# Side-chain preferences of a minibinder against a DUF4625 protein

The site on the DUF4625 domain-containing protein from Sphingobacterium posed a mixed chemical problem: a binder had to accommodate exposed strand backbone, hydrophobic side chains and charges of both signs. The starting design was a 69-residue minibinder with one strand and two helices.

Target sequence: MKCFFYSLLFIVLFNTPQFVFAQEAEDPSVHVVNEVQFDLKSIKTGGDTLVVDLFAISYEKDPREFRLNVFGTNLTDSDGVEHLFTSVQVGRVIVNISERQNYLNYLLNQDVPVAIQLKLTPTTDAIKKAKQVKLVFAAFEEEGKFVEARLNLGK

Starting binder sequence: NDGPERIVSLLENQANMIKGFTRYIAEQEGHFRAAVAAGDTGRAEFLRNEIAKLMPFLADLIRAYKADQ

Computed backbone of the complex, before any changes:
Amino acid sequence: MKCFFYSLLFIVLFNTPQFVFAQEAEDPSVHVVNEVQFDLKSIKTGGDTLVVDLFAISYEKDPREFRLNVFGTNLTDSDGVEHLFTSVQVGRVIVNISERQNYLNYLLNQDVPVAIQLKLTPTTDAIKKAKQVKLVFAAFEEEGKFVEARLNLGK
Amino acid sequence: NDGPERIVSLLENQANMIKGFTRYIAEQEGHFRAAVAAGDTGRAEFLRNEIAKLMPFLADLIRAYKADQ
């Protein structure tokens, strides 16, 4: 009887932990645009709100202004429809869409990760299955120019 | 790792903001109609007042876009 129990335990130990870790071959969550690296951390739904968490990391030697276009930054749902986020946060700075502020400004220091959190309320099934998040921000030292970072949400 | 960047002009950026904000207002109008249909008069009044505050801001976005053409 004891030998049978140990045999089942060995099968479970061999088949679970190593298999899970072998699935990480490619990371489409990392994008570099205009010397800023965006690392997608998670996409979660809590209640009626979709929450996107990511990091922004500037490569610029000197501190750079990160001027995020709140009304140009959006989520593309599974039907191809673009939605504004109802709340945008960069570091400790939060802009809610009801405040009618089209830009969020934040200073990025070289190689210092800054948390970004994007919230969308209410969700739908199509929003929960979103295909892409687009971040639009001012191009560094190019007045009147903007760039797009498109984060594919393949699952 | 710097791939080709998509550069967006000021005018295109402003047009995209107008499009996005217009869609947002349309979504709030849909929520308003749903609240009315459900008899949720408190939520309907809140949404009506919110939409009324958003419309002048959309007009300001459009005015800025036209001024930069």

All structures and binding outcomes here are predictions, with no experimental measurements behind them. Each variant was made from, and compared with, the baseline, meaning the best design up to that point. Mutations always refer to the binder.

## The helical face and the paired strand

Tyr24Ser and Phe57Glu replaced a helix 1 ring lying against target Leu84 and Ile97 and a helix 2 ring against target Phe71 and Arg100. The pair was predicted to impair binding severely. No reliable bound structure emerged, possibly because too much hydrophobic surface was removed at once.

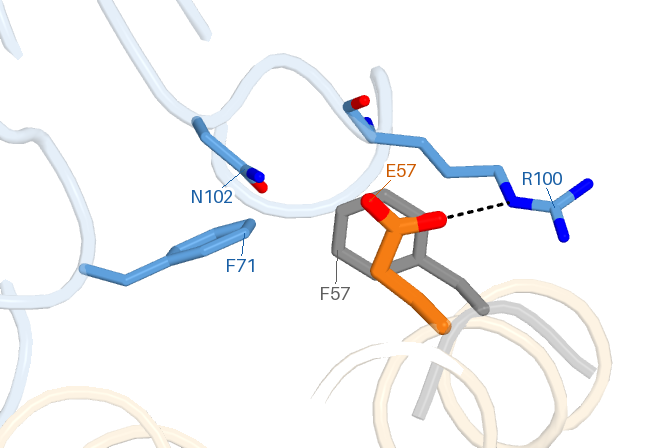
Phe57Glu, with the old side chain gray, the new one orange, and target Phe71, Arg100 and Asn102 blue. Dashes in these pictures mark polar contacts in a single prediction; the discussion ignores those that don't recur across predictions.

In the binder's strand, Ile7Tyr and Val8Trp enlarged residues that touched target Lys145 and target Phe146 and Glu148, respectively. The computed result was a setback. Tyr7 added contacts with target Glu142 and Val147, while Trp8 kept the backbone pairing and hydrogen-bonded to target Glu148. These gains did not explain the decline, though the strand may favor compact, beta-branched residues.

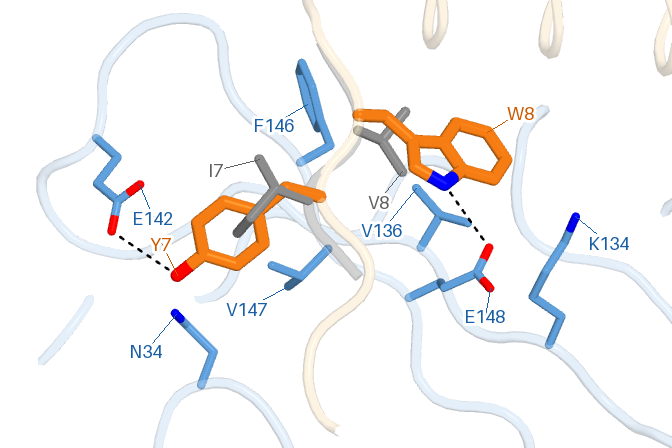
Ile7Tyr and Val8Trp near target Glu142, Phe146, Val147 and Glu148.

Ser9Asp altered a strand residue that grazed target Gly144 and Phe146, and Pro56Leu a helix 2 residue with no persistent target contact. On this prediction, the pair would strengthen binding, and it entered the baseline. Neither new residue engaged the target much. Elsewhere, a few contacts lapsed, while binder Asn16 gained a hydrogen bond to target Glu148 and binder Lys53 reached target Arg100. Removing proline may have steadied the helix, but neither mutation was tested alone.

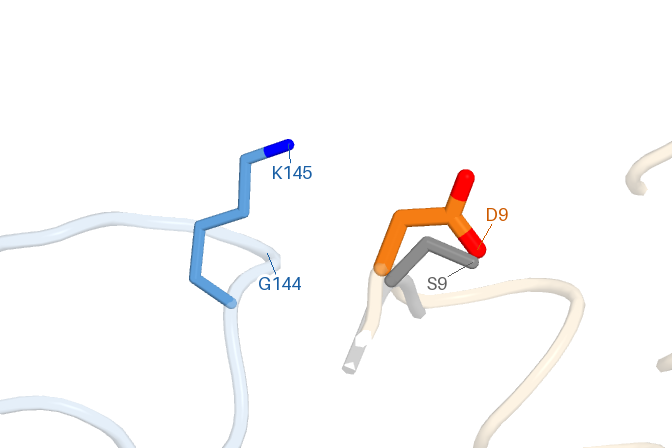
Ser9Asp beside target Gly144 and Lys145.

Arg6His and Arg23Tyr were introduced together. Binder Arg6 had formed a salt bridge with target Glu148, and binder Arg23 had touched target Val81 and hydrogen-bonded to the backbone of target Glu82. The modelled outcome was a steep decline. His6 offered a hydrogen bond in place of the salt bridge, and Tyr23 merely rested against target Glu82. Either lost polar interaction could have mattered.

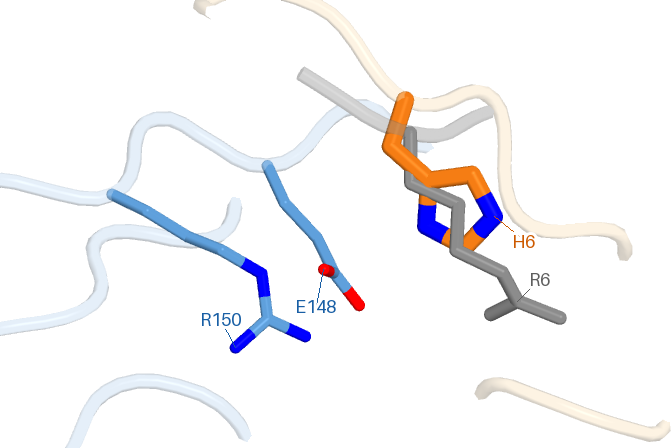
Arg6His with target Glu148 and Arg150.

Tyr24Trp enlarged the ring that met target Leu84 and Ile97. The prediction was an impairment. Tryptophan retained both partners and added target Thr86, so lost contacts were no explanation; the bulkier ring may have fitted less comfortably.

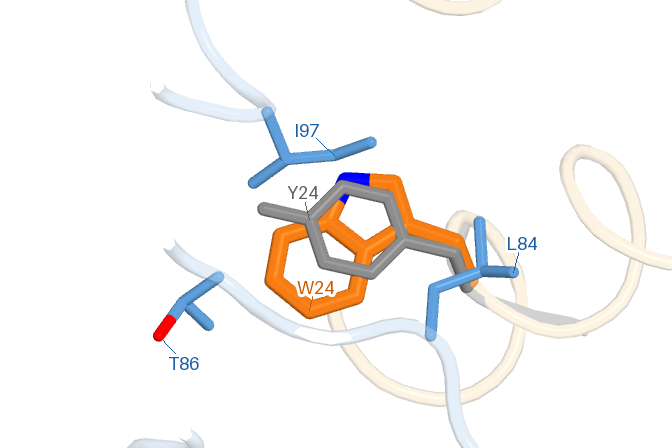
Tyr24Trp among target Leu84, Thr86 and Ile97.

Glu5Pro changed a strand residue touching target Val33 and Val147, while Arg6Leu replaced the salt-bridge partner of target Glu148. Together they were a large predicted setback. Pro5 kept only target Val33, Leu6 lost the charge pairing, and neighboring strand contacts thinned. Proline may have distorted the strand, and the result again suggested a role for binder Arg6.

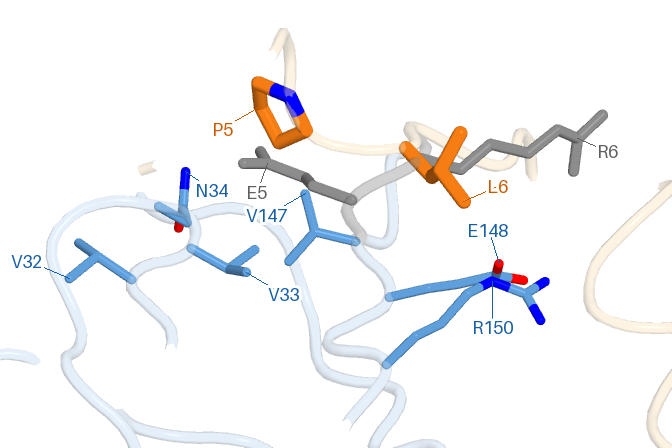
Glu5Pro and Arg6Leu alongside target Val33, Val147 and Glu148.

## Along helix 1

Arg23Leu and Glu27Leu replaced residues hydrogen-bonded to the target's Glu82 backbone and His83, respectively. As modelled, they would make binding much weaker. Leu23 only brushed target Glu82, and Leu27 found no lasting partner, suggesting that this stretch suited long polar side chains.

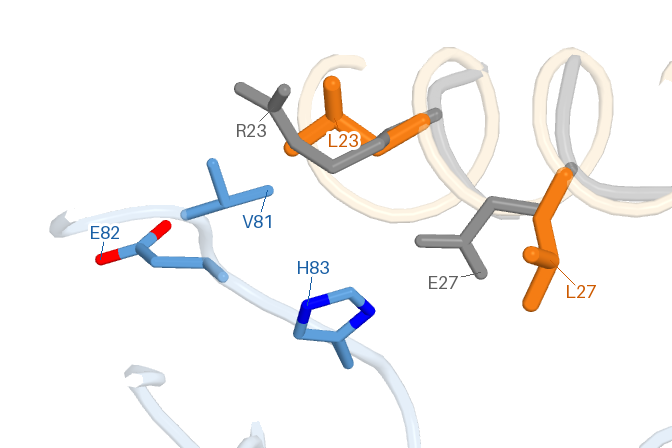
Arg23Leu and Glu27Leu opposite target Val81, Glu82 and His83.

Tyr24Pro put proline in place of the ring covering target Leu84 and Ile97. The expected outcome for binding was a sharp decline, and the binder could not be placed with confidence. Proline lacks both the aromatic surface and the backbone NH that a helix uses, so it probably disturbed contact and fold alike.

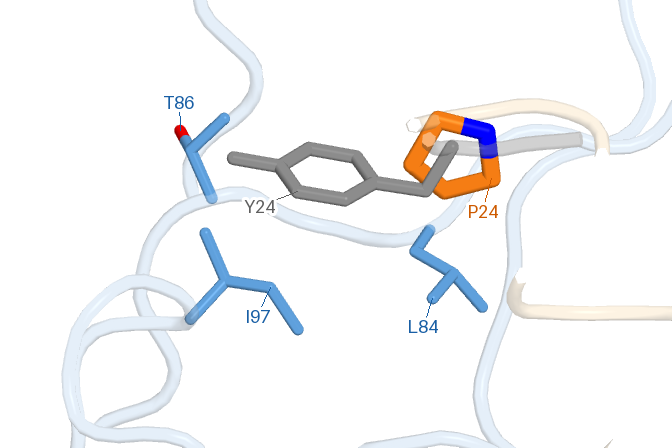
Tyr24Pro laid onto the earlier design's pose, with target Leu84, Thr86 and Ile97.

Phe21His altered a contact with target Phe71, and Glu50Arg reversed a helix 2 charge paired with target Arg100. A major impairment was predicted, with no dependable model of the complex. A polar ring in a hydrophobic patch, repulsion between arginines, or both could have been responsible.

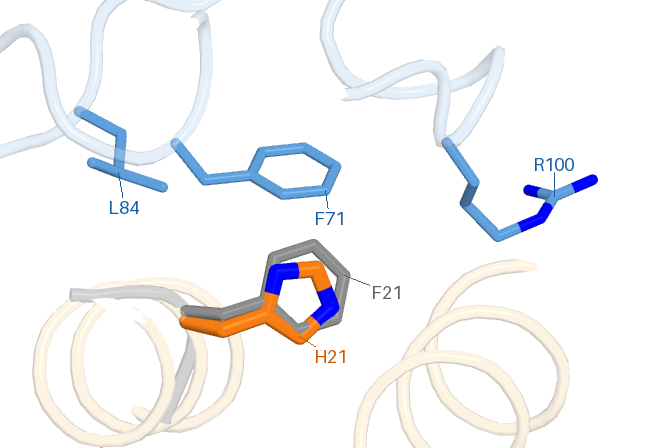
Phe21His superimposed on the earlier design's pose, near target Phe71, Leu84 and Arg100.

Leu10Tyr and Asn13Phe changed two residues touching target Phe146, the second also hydrogen-bonded to target Asn69. In sum, the variant was a computed setback. Tyr10 preserved leucine's contacts, whereas Phe13 exchanged the hydrogen bond for nonpolar contact with target Asn69 and Val136. Covering an amide without satisfying it may have been costly.

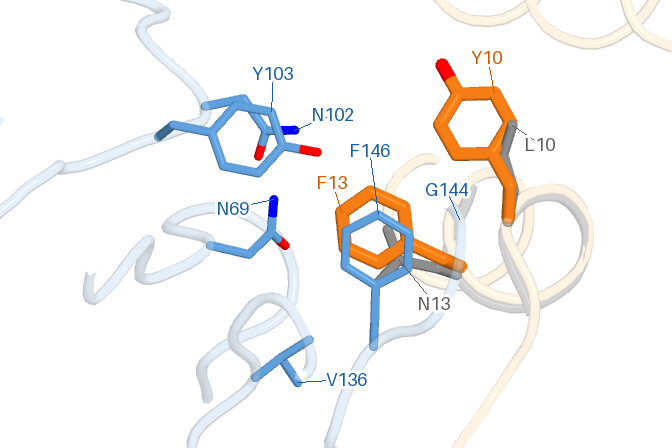
Leu10Tyr and Asn13Phe around target Asn69, Val136, Gly144 and Phe146.

## The N-terminal segment and helix 2

Gly3Asp changed a loop residue that skimmed target Arg150, and Glu5Phe the strand residue against target Val33 and Val147. The prediction was a wash, and the baseline stood. Asp3 made no regular contact and Phe5 met the same valines, so the ring apparently added little.

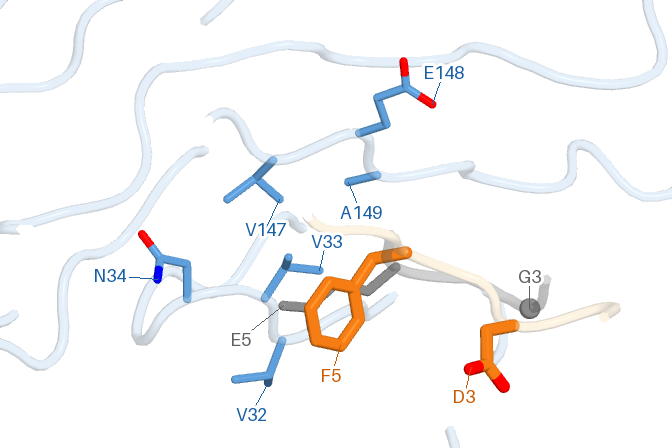
Gly3Asp and Glu5Phe near target Val33, Asn34 and Val147.

Asp9Met replaced a residue in glancing contact with target Gly144 through Phe146, and Leu54Phe one that touched target Arg100. The modelled setback was large. Phe54 additionally reached target Ser98, but binder Ile7 lost target Val147 and binder Asn16 lost its hydrogen bond to target Glu148. Either mutation might have shifted how the binder sat.

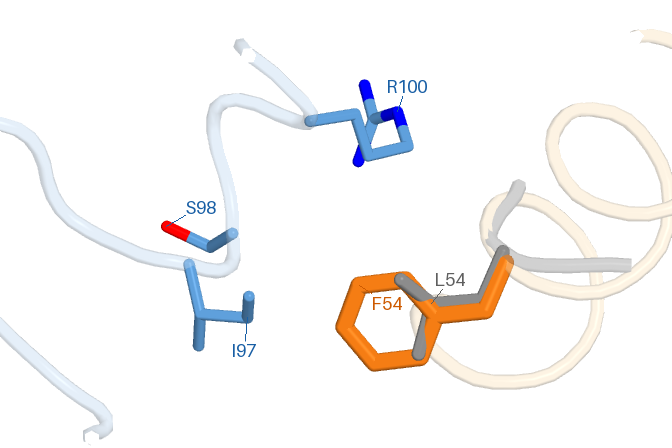
Leu54Phe beside target Ile97, Ser98 and Arg100.

Glu5Val changed the neighbor of target Val33 and Val147, while Phe57Ser removed the ring against target Phe71 and Arg100. By this prediction, binding would be stronger, and both mutations were carried forward. Val5 touched target Val33, and Ser57 still met target Phe71. Binder Phe21 gained target Leu84 and Ile97, and binder Glu50 hydrogen-bonded to target Ser98, as several contacts with target Arg100 disappeared. Valine's strand preference or room for the helices to settle could each have contributed.

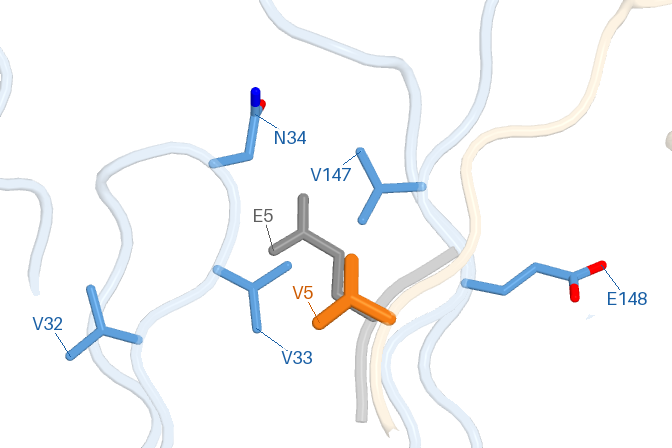
Glu5Val with target Val32, Val33 and Val147.

Ser57Asp then placed a charge at that contact with target Phe71. The predicted outcome was a pronounced decline. Asp57 left the ring for a salt bridge with target Arg100, while binder Glu50 and Leu54 lost their contacts in the target's Ile97–Ser98 loop. The new pairing may have drawn helix 2 out of position, consistent with the poor showing of the variant containing Phe57Glu.

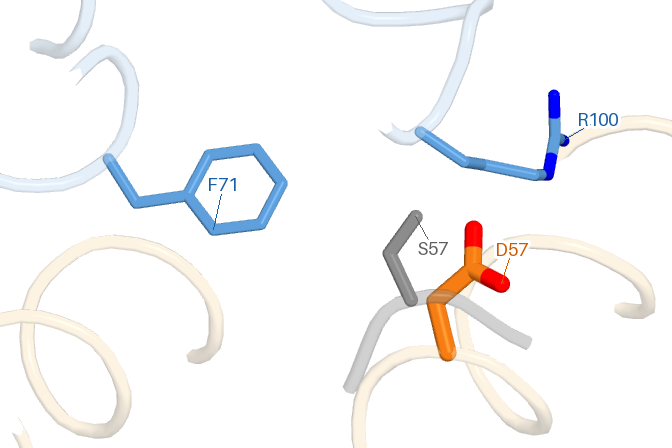
Ser57Asp near target Phe71 and Arg100.

## The hydrophobic patch and its surroundings

Gly20Leu added a side chain where the binder scarcely reached target Leu84, and Phe21Tyr added a hydroxyl to the ring against target Phe71, Leu84 and Ile97. Predicted binding was about the same, so neither was retained. Leu20 contacted target Gly72, Asn74, Glu82 and Leu84, and Tyr21 hydrogen-bonded to the backbone of target Ile97. Binder Glu12 also approached target Glu148, and that repulsion may have offset the gains.

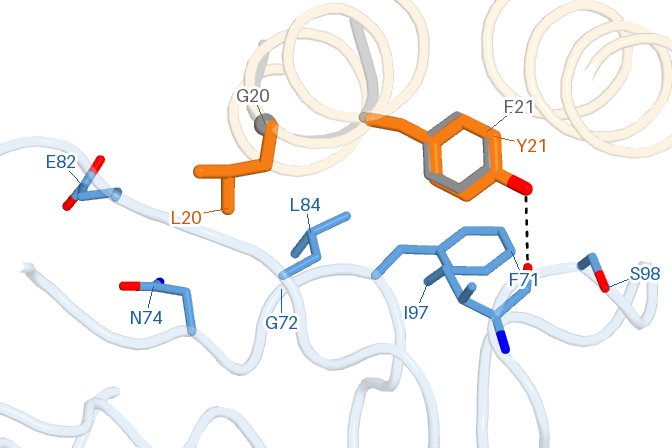
Gly20Leu and Phe21Tyr among target Phe71, Glu82, Leu84 and Ile97.

Lys53Asp and Leu54Tyr changed two helix 2 residues against target Ser98, the second also touching target Ile97. The calculation gave a severe setback and no trustworthy bound arrangement. Both variants with a ring at binder position 54 thus fared badly, suggesting limited room, although each carried another mutation.

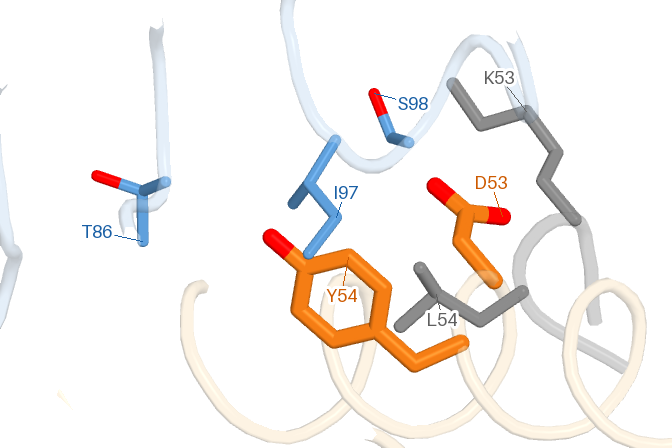
Lys53Asp and Leu54Tyr with target Thr86, Ile97 and Ser98.

Phe21Leu shrank the side chain spanning target Phe71, Leu84 and Ile97. On this prediction, it would tighten binding, and it joined the baseline. Leu21 retained only target Phe71, while binder Met17 gained target Asn102. The contacts alone did not explain the benefit; leucine may have suited the helix better or eased local packing.

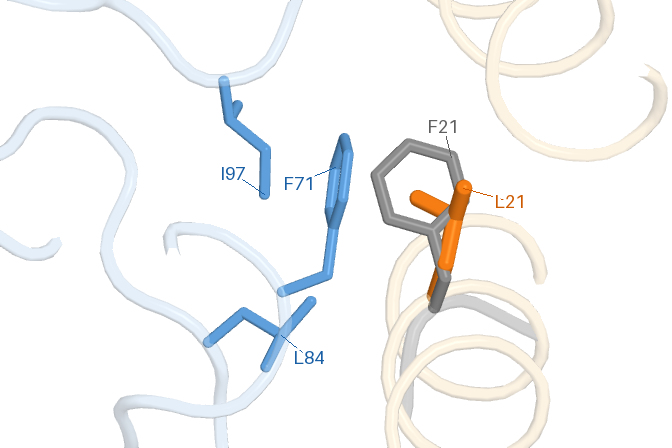
Phe21Leu beside target Phe71, Leu84 and Ile97.

Leu10Ile changed a residue that paired its backbone with target Gly144 and touched target Phe146, and Leu56Gln one that by now lay against target Arg100. The computed outcome was essentially no change, and the baseline was kept. Both replacements preserved those contacts, suggesting some tolerance at each position.

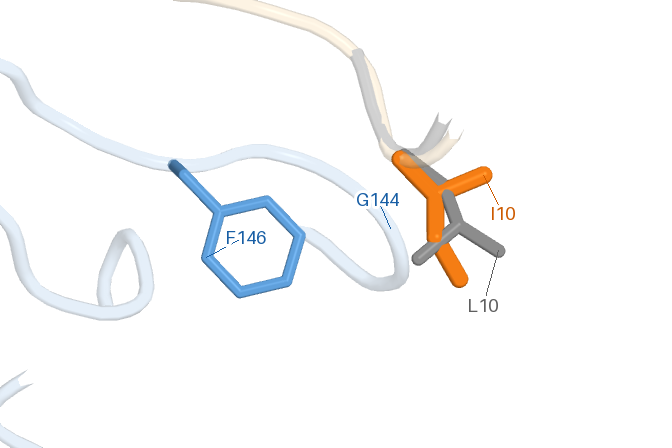
Leu10Ile next to target Gly144 and Phe146.

## The whole interface

The best design carried Glu5Val, Ser9Asp, Phe21Leu, Pro56Leu and Phe57Ser. Its predicted binding ranked far above that of the starting design, and its interface was modelled with confidence.

Final binder sequence: NDGPVRIVDLLENQANMIKGLTRYIAEQEGHFRAAVAAGDTGRAEFLRNEIAKLMLSLADLIRAYKADQ

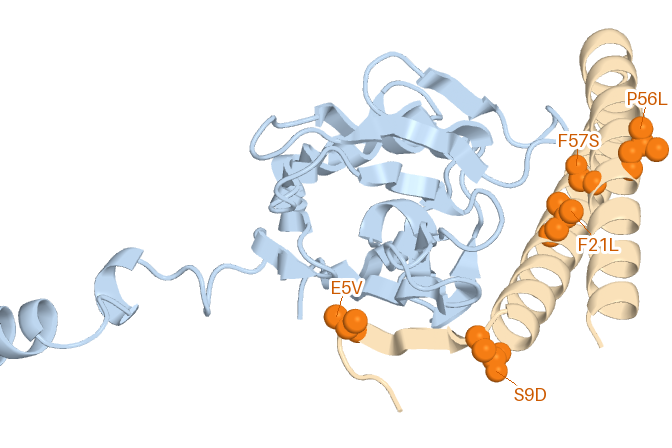
The final complex, with the target pale blue, the binder pale orange, and side chains differing from the start as orange spheres.

The predictions favored a binder whose backbone at positions 4, 6, 8 and 10 paired with target Arg150, Glu148, Phe146 and Gly144. That segment did best with beta-branched residues at 5, 7 and 8 and arginine at 6. On the helices, binder Met17, Leu21 and Leu61 covered target Phe71, with a small neutral serine at 57, while binder Tyr24 covered target Leu84 and Ile97. Polar binder residues Asn13, Asn16, Glu27 and Glu50 supplied the surrounding hydrogen bonds.

Single mutations gave the clearest guidance, favoring leucine over phenylalanine at 21, tyrosine over tryptophan or proline at 24, and serine over aspartate at 57. Paired mutations argued more tentatively against removing binder Arg6, placing rings at 7, 8, 13 or 54, and making 23 and 27 hydrophobic. Overall, the predictions favored side chains matched to the local space and polarity over those that simply reached more of the target.